Client: The target is the ephrin receptor-binding domain of mouse Ephrin-A5: ADRYAVYWNSSNPRFQRGDYHIDVCINDYLDVFCPHYEDSVPEDKTERYVLYMVNFDGYSACDHTSKGFKRWECNRPHSPNGPLKFSEKFQLFTPFSLGFEFRPGREYFYISSAIPDNGRRSCLKLKVFVRPTN

The starting antibody Fv is: VH: EVQLVQSGAEVKKPGASVKVSCKASGYIFDDLGGHWVRQAPGQGLEWIGGITQWKGKTIYRRKFQGRVTMTADTSTSTVYMELSSLRSEDTAVYYCARGGFPPGSYWGQGTLVTVSS VL: DVQVTQSPSSLSASVGDRVTITCRSSQSTHDEDNKNQVSWYLHKPGKAPQLLIYEKGWRASGVPDRFSGSGSGTDFTLTISSLQPEDFATYYCMQPDKDEVTFGQGTKVEIK

The predicted pose of the binder on its target:
Amino acid sequence: ADRYAVYWNSSNPRFQRGDYHIDVCINDYLDVFCPHYEDSVPEDKTERYVLYMVNFDGYSACDHTSKGFKRWECNRPHSPNGPLKFSEKFQLFTPFSLGFEFRPGREYFYISSAIPDNGRRSCLKLKVFVRPTN
Amino acid sequence: EVQLVQSGAEVKKPGASVKVSCKASGYIFDDLGGHWVRQAPGQGLEWIGGITQWKGKTIYRRKFQGRVTMTADTSTSTVYMELSSLRSEDTAVYYCARGGFPPGSYWGQGTLVTVSS
Amino acid sequence: DVQVTQSPSSLSASVGDRVTITCRSSQSTHDEDNKNQVSWYLHKPGKAPQLLIYEKGWRASGVPDRFSGSGSGTDFTLTISSLQPEDFATYYCMQPDKDEVTFGQGTKVEIK
Repeated sequence: ADRYAVYWNSSNPRFQRGDYHIDVCINDYLDVFCPHYEDSVPEDKTERYVLYMVNFDGYSACDHTSKGFKRWECNRPHSPNGPLKFSEKFQLFTPFSLGFEFRPGREYFYISSAIPDNGRRSCLKLKVFVRPTN
Repeated sequence: EVQLVQSGAEVKKPGASVKVSCKASGYIFDDLGGHWVRQAPGQGLEWIGGITQWKGKTIYRRKFQGRVTMTADTSTSTVYMELSSLRSEDTAVYYCARGGFPPGSYWGQGTLVTVSS
Repeated sequence: DVQVTQSPSSLSASVGDRVTITCRSSQSTHDEDNKNQVSWYLHKPGKAPQLLIYEKGWRASGVPDRFSGSGSGTDFTLTISSLQPEDFATYYCMQPDKDEVTFGQGTKVEIK
């Protein structure tokens, strides 16, 4: 299984182009790394995010509010153990209540909203295509 | 707004079968699988099994294997659970629940199945 | 077979009390990357179960921040920091595994 690292910050040039995507196989992993800063950086100068899974309309509009699902919170910019890391396994079947069931040949979408939300949108978004099976 | 609506209450005799349906609406992403959980009177929650709607893969708790069958009809967004060879201890409220995200946040209203002679 | 045991089986408490419920699993989950975690549910008679806590202690949408989950390995804790009238219910932990899902036996929280 392969792992795909995504550094979720506004300075990442892949996000700056607005078309960040990855193509994965079933049982691959997405590793999202949150922004992280030295203790000397004041918290109000740090990037902090809530990440959501959304449908295509939410992805296009960068809008989690109608049909988005909260996935992860990047809210510890000074974590003593380094950046928060969150992982998604692209698996076909999960036991009850654990994970999302991912289908080959389908697209999945992640967006973020800033913490605090000040009405300005920093639209970081990621498209994931799950490759068809052989 | 995801809604799971289950079929109505059933009264059955020992040895019979029951088939409970769970119709989903308002899904955002996918044809999501279904899980079934029951609660007998005075007892805790007990997971029965689950099915993915894509390709119909199932996993059943061992004690129900051979007596339970779960199926899905993607054209109607409905999952079914059939329990055969009913016994009085199968009297319970049966819930369907949605797989996927958010995990376990969406449940049907429950279906009372009463097994009595 | 995985066994999941909650403690206590029941407790009496007053509004405003801090309540702690523990959950012990007989073994860790088989999934290598994510998986010494439990979920916590609230269940009231006549209603469907309600998810409170999942994965690494994340609160489900709409769950008040008085609910928190912690723990690792085989030992997990749900804490209600200041009990409210709507919190009198039965609480279940649930441990998923790739082959099955196991609920604890439940902890009934009653008004004192």

Consultant: Every structure and binding outcome here is a prediction from modeled complexes, not a measurement.

Client: Numbering the binder's heavy chain (HC) and light chain (LC) each sequentially, what does tyrosine in place of LC Met94 do?

Consultant: It probably underperforms the start in silico. The methionine, in CDR-L3, only grazes target Phe96. The tyrosine variant cannot be placed reliably, so its contacts offer no explanation. Methionine stays.

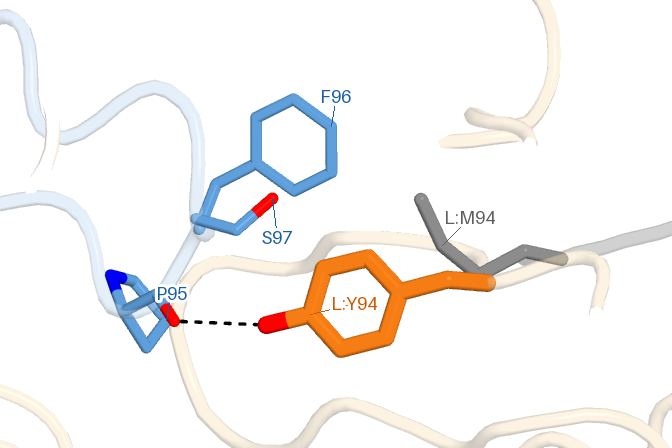
Tyrosine in place of LC Met94 near target Pro95, Phe96 and Ser97, with the old side chain gray, the new one orange and target residues blue. Here and below, any dashes link polar atoms that lie close in one sampled model; a bond that most other predictions lack is treated as absent in the text.

Client: What about methionine in place of HC Asp30, tyrosine in place of HC Gly100 and glutamine in place of HC Pro103?

Consultant: Together they are expected to make little difference. HC Met30 trades a salt bridge with target Arg106 for packing against target Met53, Phe100, Phe102 and Tyr108, and both new CDR-H3 residues meet target Phe69. But the binder shifts, and HC Phe29 and Leu32 leave target Phe100. Gains and losses may cancel, and the changes are not kept.

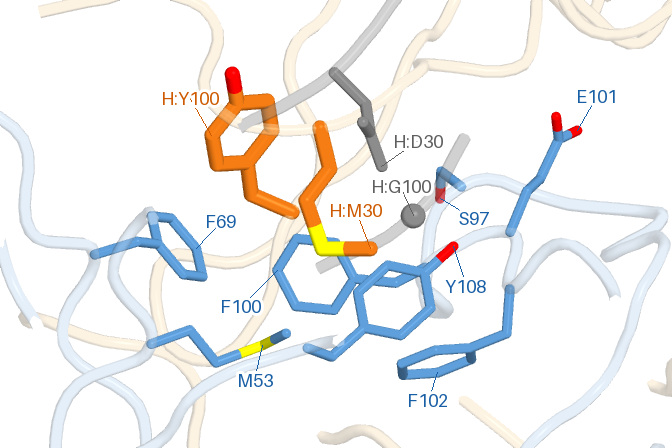
Methionine in place of HC Asp30 and tyrosine in place of HC Gly100 near target Met53, Phe69 and Phe100, with the old binder overlaid on the new pose.

Client: And leucine in place of HC Ile28, with tyrosine in place of HC Thr52?

Consultant: This pair is expected to hurt, though that is uncertain. HC Ile28 rests against target Asn55 and Lys67, and HC Thr52 against target Phe93 and Glu101. A tyrosine ring may be too large there, but no dependable pose emerges, and either change could be responsible. The start remains the best design so far.

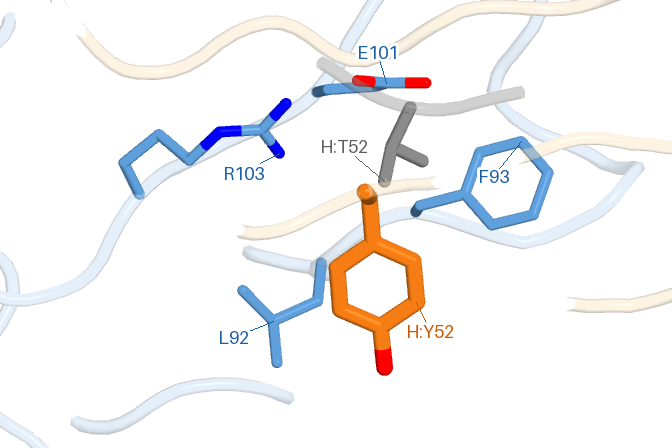
Tyrosine in place of HC Thr52, with target Leu92, Phe93, Glu101 and Arg103.

Client: How does tyrosine in place of HC Asp31 fare?

Consultant: It underperforms in silico. This CDR-H1 aspartate forms a salt bridge with target Arg103, which a neutral tyrosine cannot replace. The variant's pose is uncertain, but the lost charge pairing is a plausible cause. Aspartate stays.

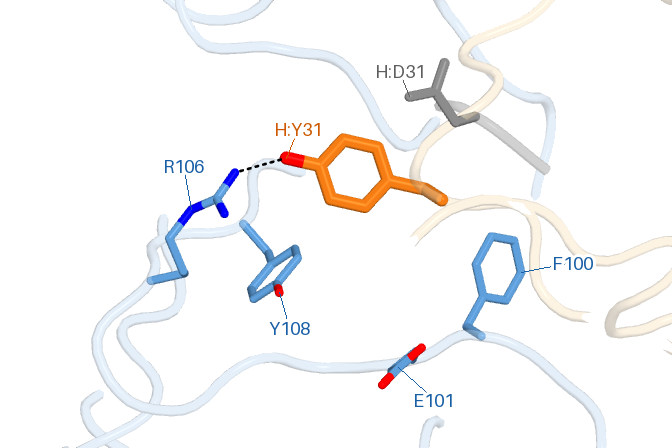
Tyrosine in place of HC Asp31 near target Phe100, Glu101 and Arg106, with the old binder overlaid on the new pose.

Client: Suppose we take isoleucine in place of HC Thr52, glutamine in place of HC Pro102 and valine in place of LC Asp33?

Consultant: In silico, that roughly ties with the start. HC Ile52 keeps target Phe93 but loses Glu101, while HC Gln102 newly reaches target Gly99 and Phe100. LC Val33 packs against target Tyr29 and Ser87 but gives up a salt bridge with target Arg3. The pose moves too, apparently exchanging contacts without net benefit, so nothing carries forward.

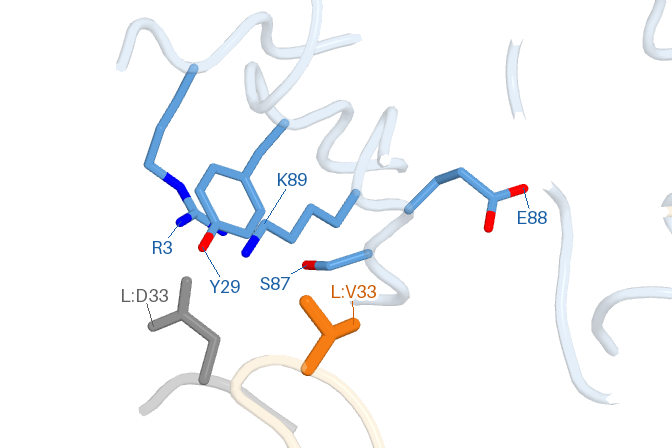
Valine in place of LC Asp33, with target Arg3, Tyr29 and Ser87.

Client: What happens with serine in place of HC Thr52?

Consultant: It outperforms the start in silico and becomes the best design so far. This CDR-H2 residue still touches target Phe93, and now forms a hydrogen bond with target Glu101 where threonine only packed. Removing a methyl group may free the hydroxyl to face the carboxylate. Elsewhere, HC Gly33 gains a backbone hydrogen bond with target Gly99, although LC Asp33 loses its salt bridge.

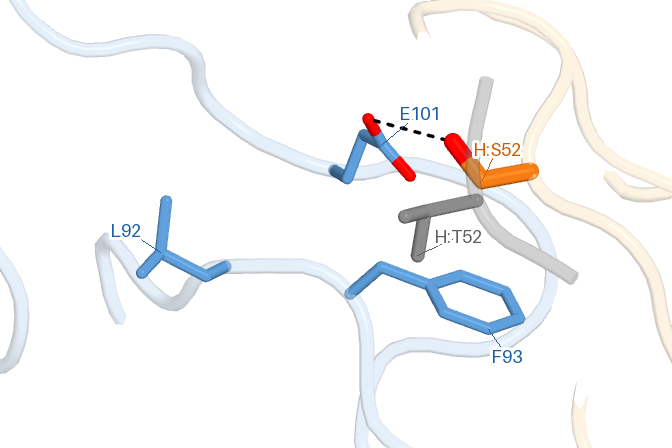
Serine in place of HC Thr52, with target Leu92, Phe93 and Glu101.

Client: From there, how about threonine in place of HC Gln53, arginine in place of LC Asp99 and methionine in place of LC Val101?

Consultant: The set is expected to help slightly, and all three carry forward. HC Thr53 makes a hydrogen bond to target Arg103, where glutamine had no lasting contact. The longer LC Met101 keeps target Pro95 and also reaches Leu98. LC residue 99 only brushes target Pro95 with either charge. No single change can be given the credit.

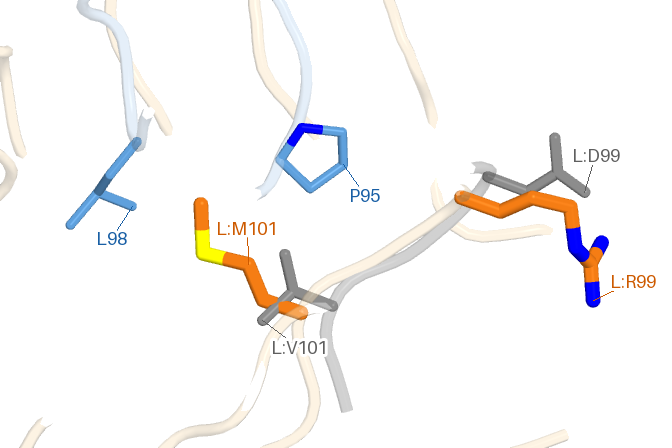
Methionine in place of LC Val101 and arginine in place of LC Asp99, with target Pro95 and Leu98.

Client: And isoleucine in place of LC Trp58?

Consultant: That outperforms the best design so far in silico and is kept. The CDR-L2 tryptophan lies against target Glu73 and Phe86, whereas isoleucine only skims target Lys70, Arg71 and Trp72. However, neighboring LC Arg59 gains a backbone hydrogen bond to target Lys70, and HC Leu32 meets target Glu101. The smaller side chain may let the loop settle against the target's strand.

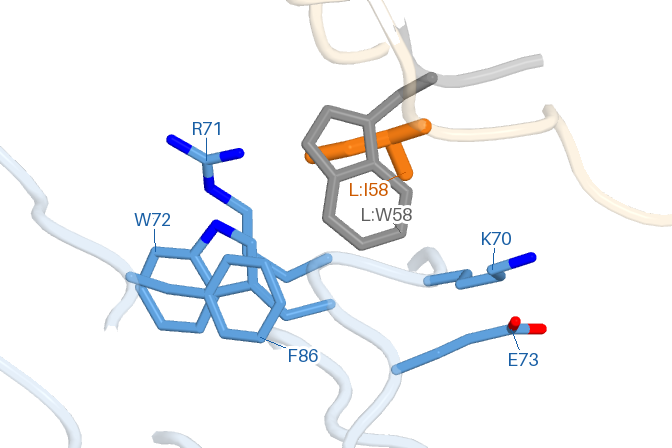
Isoleucine in place of LC Trp58, with target Lys70 through Glu73 and Phe86.

Client: What of threonine in place of HC Asp30, tyrosine in place of LC Lys56 and tryptophan in place of LC Ile58?

Consultant: They are expected to hurt, and are dropped. HC Thr30 loses the salt bridge with target Arg106 and bonds through its backbone to target Arg103. As the binder shifts, HC Asp31 takes over that bridge. LC Trp58 contacts target Lys70 and Glu73, while LC residue 56 has no stable partner either way. The returning bulk is a suspect, but this trial does not isolate it.

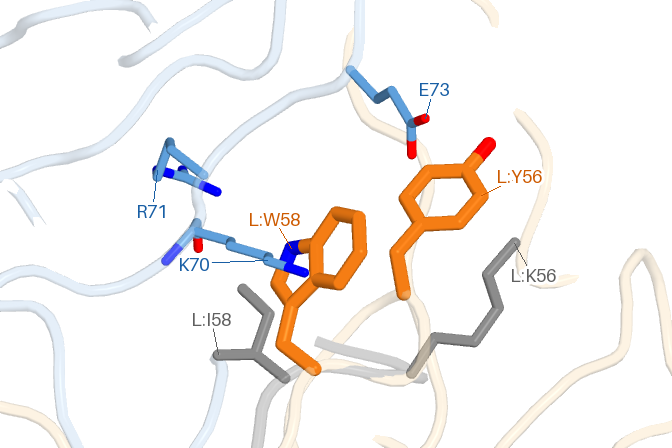
Tryptophan in place of LC Ile58 and tyrosine in place of LC Lys56, with target Lys70, Arg71 and Glu73 and the old binder overlaid on the new pose.

Client: How do serine in place of HC Leu32, tryptophan in place of HC Lys57 and phenylalanine in place of LC Asp97 compare?

Consultant: They probably underperform in silico, so none stays. HC Ser32 exchanges packing against target Phe100 and Glu101 for a hydrogen bond to the backbone of target Gly99. In a shifted pose, HC residue 57 moves from target Phe93 to Leu92, and LC residue 97 loses its faint touch on target Pro95 and Phe96. Losing leucine's nonpolar contact may be part of the cost.

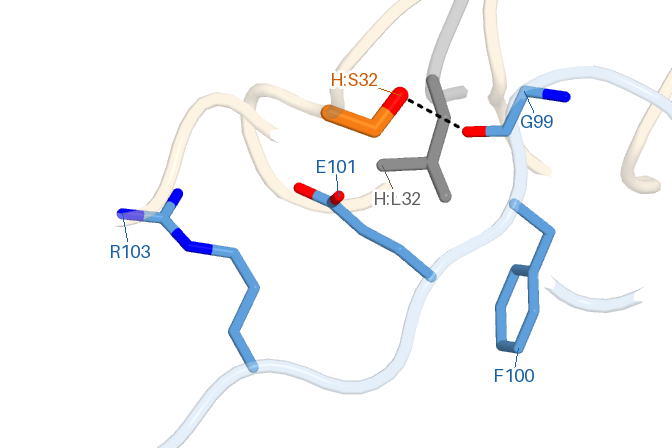
Serine in place of HC Leu32, with target Gly99, Phe100 and Glu101.

Client: What if it is just tyrosine in place of LC Lys56 and tryptophan in place of LC Ile58?

Consultant: The pair underperforms in silico and is set aside. LC Tyr56 still finds no partner. The tryptophan packs against target Trp72, Glu73 and Phe86, but the binder moves, and HC Phe29 loses target Phe100 while HC His35 loses target Leu98. Given the earlier single change at LC 58, tryptophan is the likelier cause, perhaps gaining local contact at the expense of overall fit.

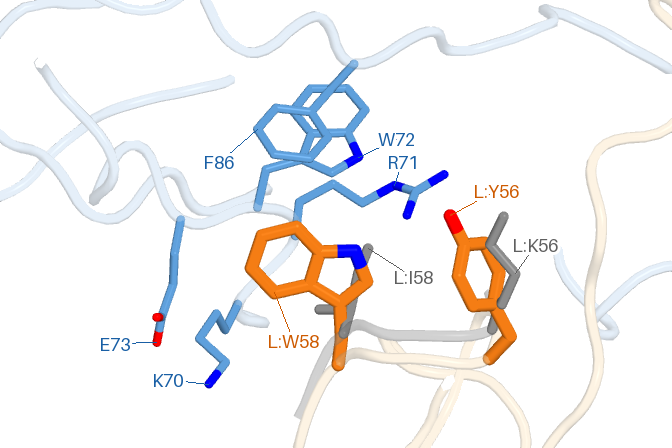
Tryptophan in place of LC Ile58 and tyrosine in place of LC Lys56, with target Trp72, Glu73 and Phe86.

Client: What comes of alanine in place of HC Gly34 with serine in place of HC Pro102?

Consultant: This is expected to help, and gives the new best design so far. Neither position holds a contact with the target before or after, so the effect looks indirect, perhaps through loop shape, since replacing glycine restricts a backbone and replacing proline loosens it. HC Asp31 gains salt bridges with target Arg103 and Arg106, and the HC Asp30 backbone bonds to target Arg103. Meanwhile HC Phe29 leaves target Met53 and Val54, so that packing appears dispensable.

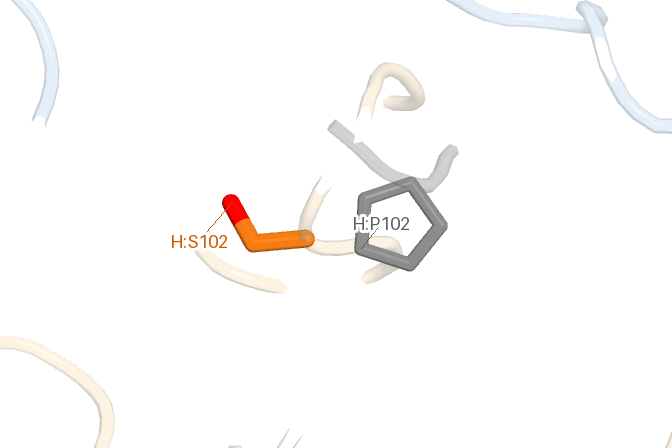
Serine in place of HC Pro102, with no target residue near enough to be drawn.

Client: And tryptophan in place of HC Gly50, plus tyrosine in place of HC Ile59?

Consultant: That variant likely underperforms in silico and is not adopted. HC Trp50 presses against target Phe93, Leu98 and Gly99, where glycine hardly reached Leu98. HC Tyr59 keeps target Pro95 but swaps Leu98 for Phe93. Two large rings may crowd this target loop, though the contacts alone do not explain the result.

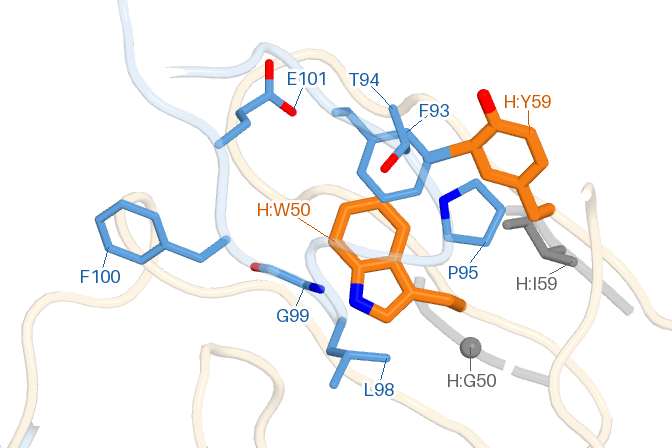
Tyrosine in place of HC Ile59 and tryptophan in place of HC Gly50, with target Phe93, Pro95, Leu98 and Gly99.

Client: What about leucine in place of HC Lys57 and methionine in place of LC Asp97?

Consultant: They are expected to hurt badly, and neither is kept. Locally little differs: HC residue 57 still meets target Phe93, and LC residue 97 still grazes target Phe96. Farther off, HC Phe101 loses target Phe69, LC Tyr54 loses its hydrogen bond to the backbone of target Arg71, and LC Arg59 comes close to the like charge of target Lys70. These distant effects may explain the drop, but cannot be assigned to either change.

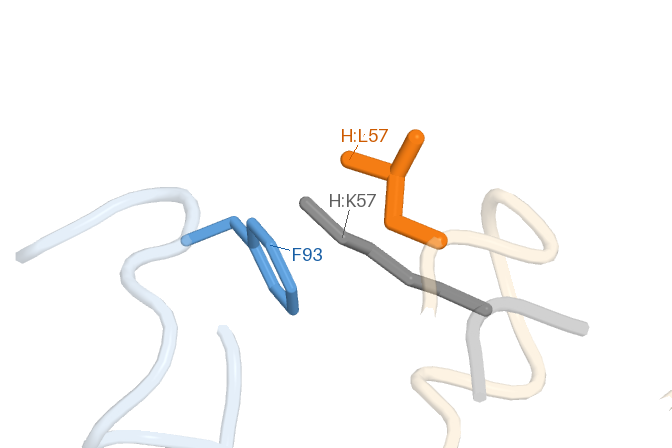
Leucine in place of HC Lys57, with target Phe93.

Client: Which design is best overall?

Consultant: The one with HC Ala34, Ser52, Thr53 and Ser102 and LC Ile58, Arg99 and Met101. It far outperforms the start in silico, with moderate confidence in its modeled interface: VH: EVQLVQSGAEVKKPGASVKVSCKASGYIFDDLGAHWVRQAPGQGLEWIGGISTWKGKTIYRRKFQGRVTMTADTSTSTVYMELSSLRSEDTAVYYCARGGFSPGSYWGQGTLVTVSS VL: DVQVTQSPSSLSASVGDRVTITCRSSQSTHDEDNKNQVSWYLHKPGKAPQLLIYEKGIRASGVPDRFSGSGSGTDFTLTISSLQPEDFATYYCMQPDKREMTFGQGTKVEIK

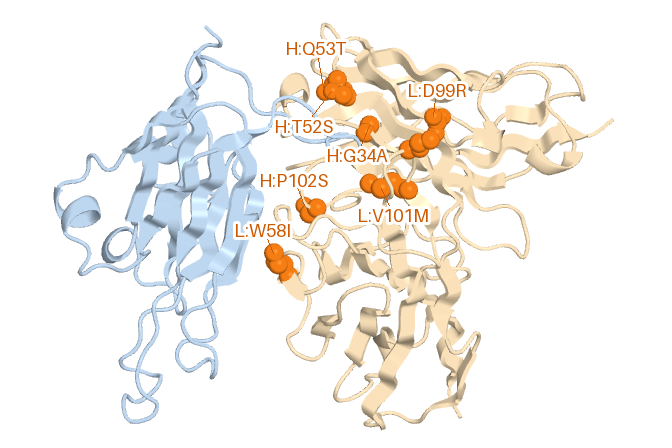
The whole final complex, with the target pale blue, the binder pale orange and side chains that differ from the start as orange spheres.

Client: So what does this target want from a binder?

Consultant: The predictions favor nonpolar cover for the target loop from Phe93 to Phe102. HC Leu32 meets target Phe100, HC Ile59 meets target Pro95 and Leu98, and LC Pro96 meets target Phe96. The aromatic HC Phe101 nestles among target Met53, Phe69, Phe100 and Phe102.

Around that core, they favor matched polar groups: an acid at HC 31 for target Arg103 and Arg106, a small hydroxyl side chain at HC 52 for target Glu101, and a backbone bond from HC Gly33 to target Gly99. Along the target strand from Lys70 to Glu73, LC Tyr54 bonds to the backbone, LC Glu55 pairs with target Arg71 and LC Arg59 with target Glu73, beside a modest aliphatic residue at LC 58.

They argue against tyrosine at HC 31, tryptophan at LC 58, and making HC Lys57 and LC Asp97 hydrophobic together. More tentatively, they disfavor extra aromatic bulk in CDR-H2. Added packing at one position is worth little in these models if the rest of the interface loses its fit.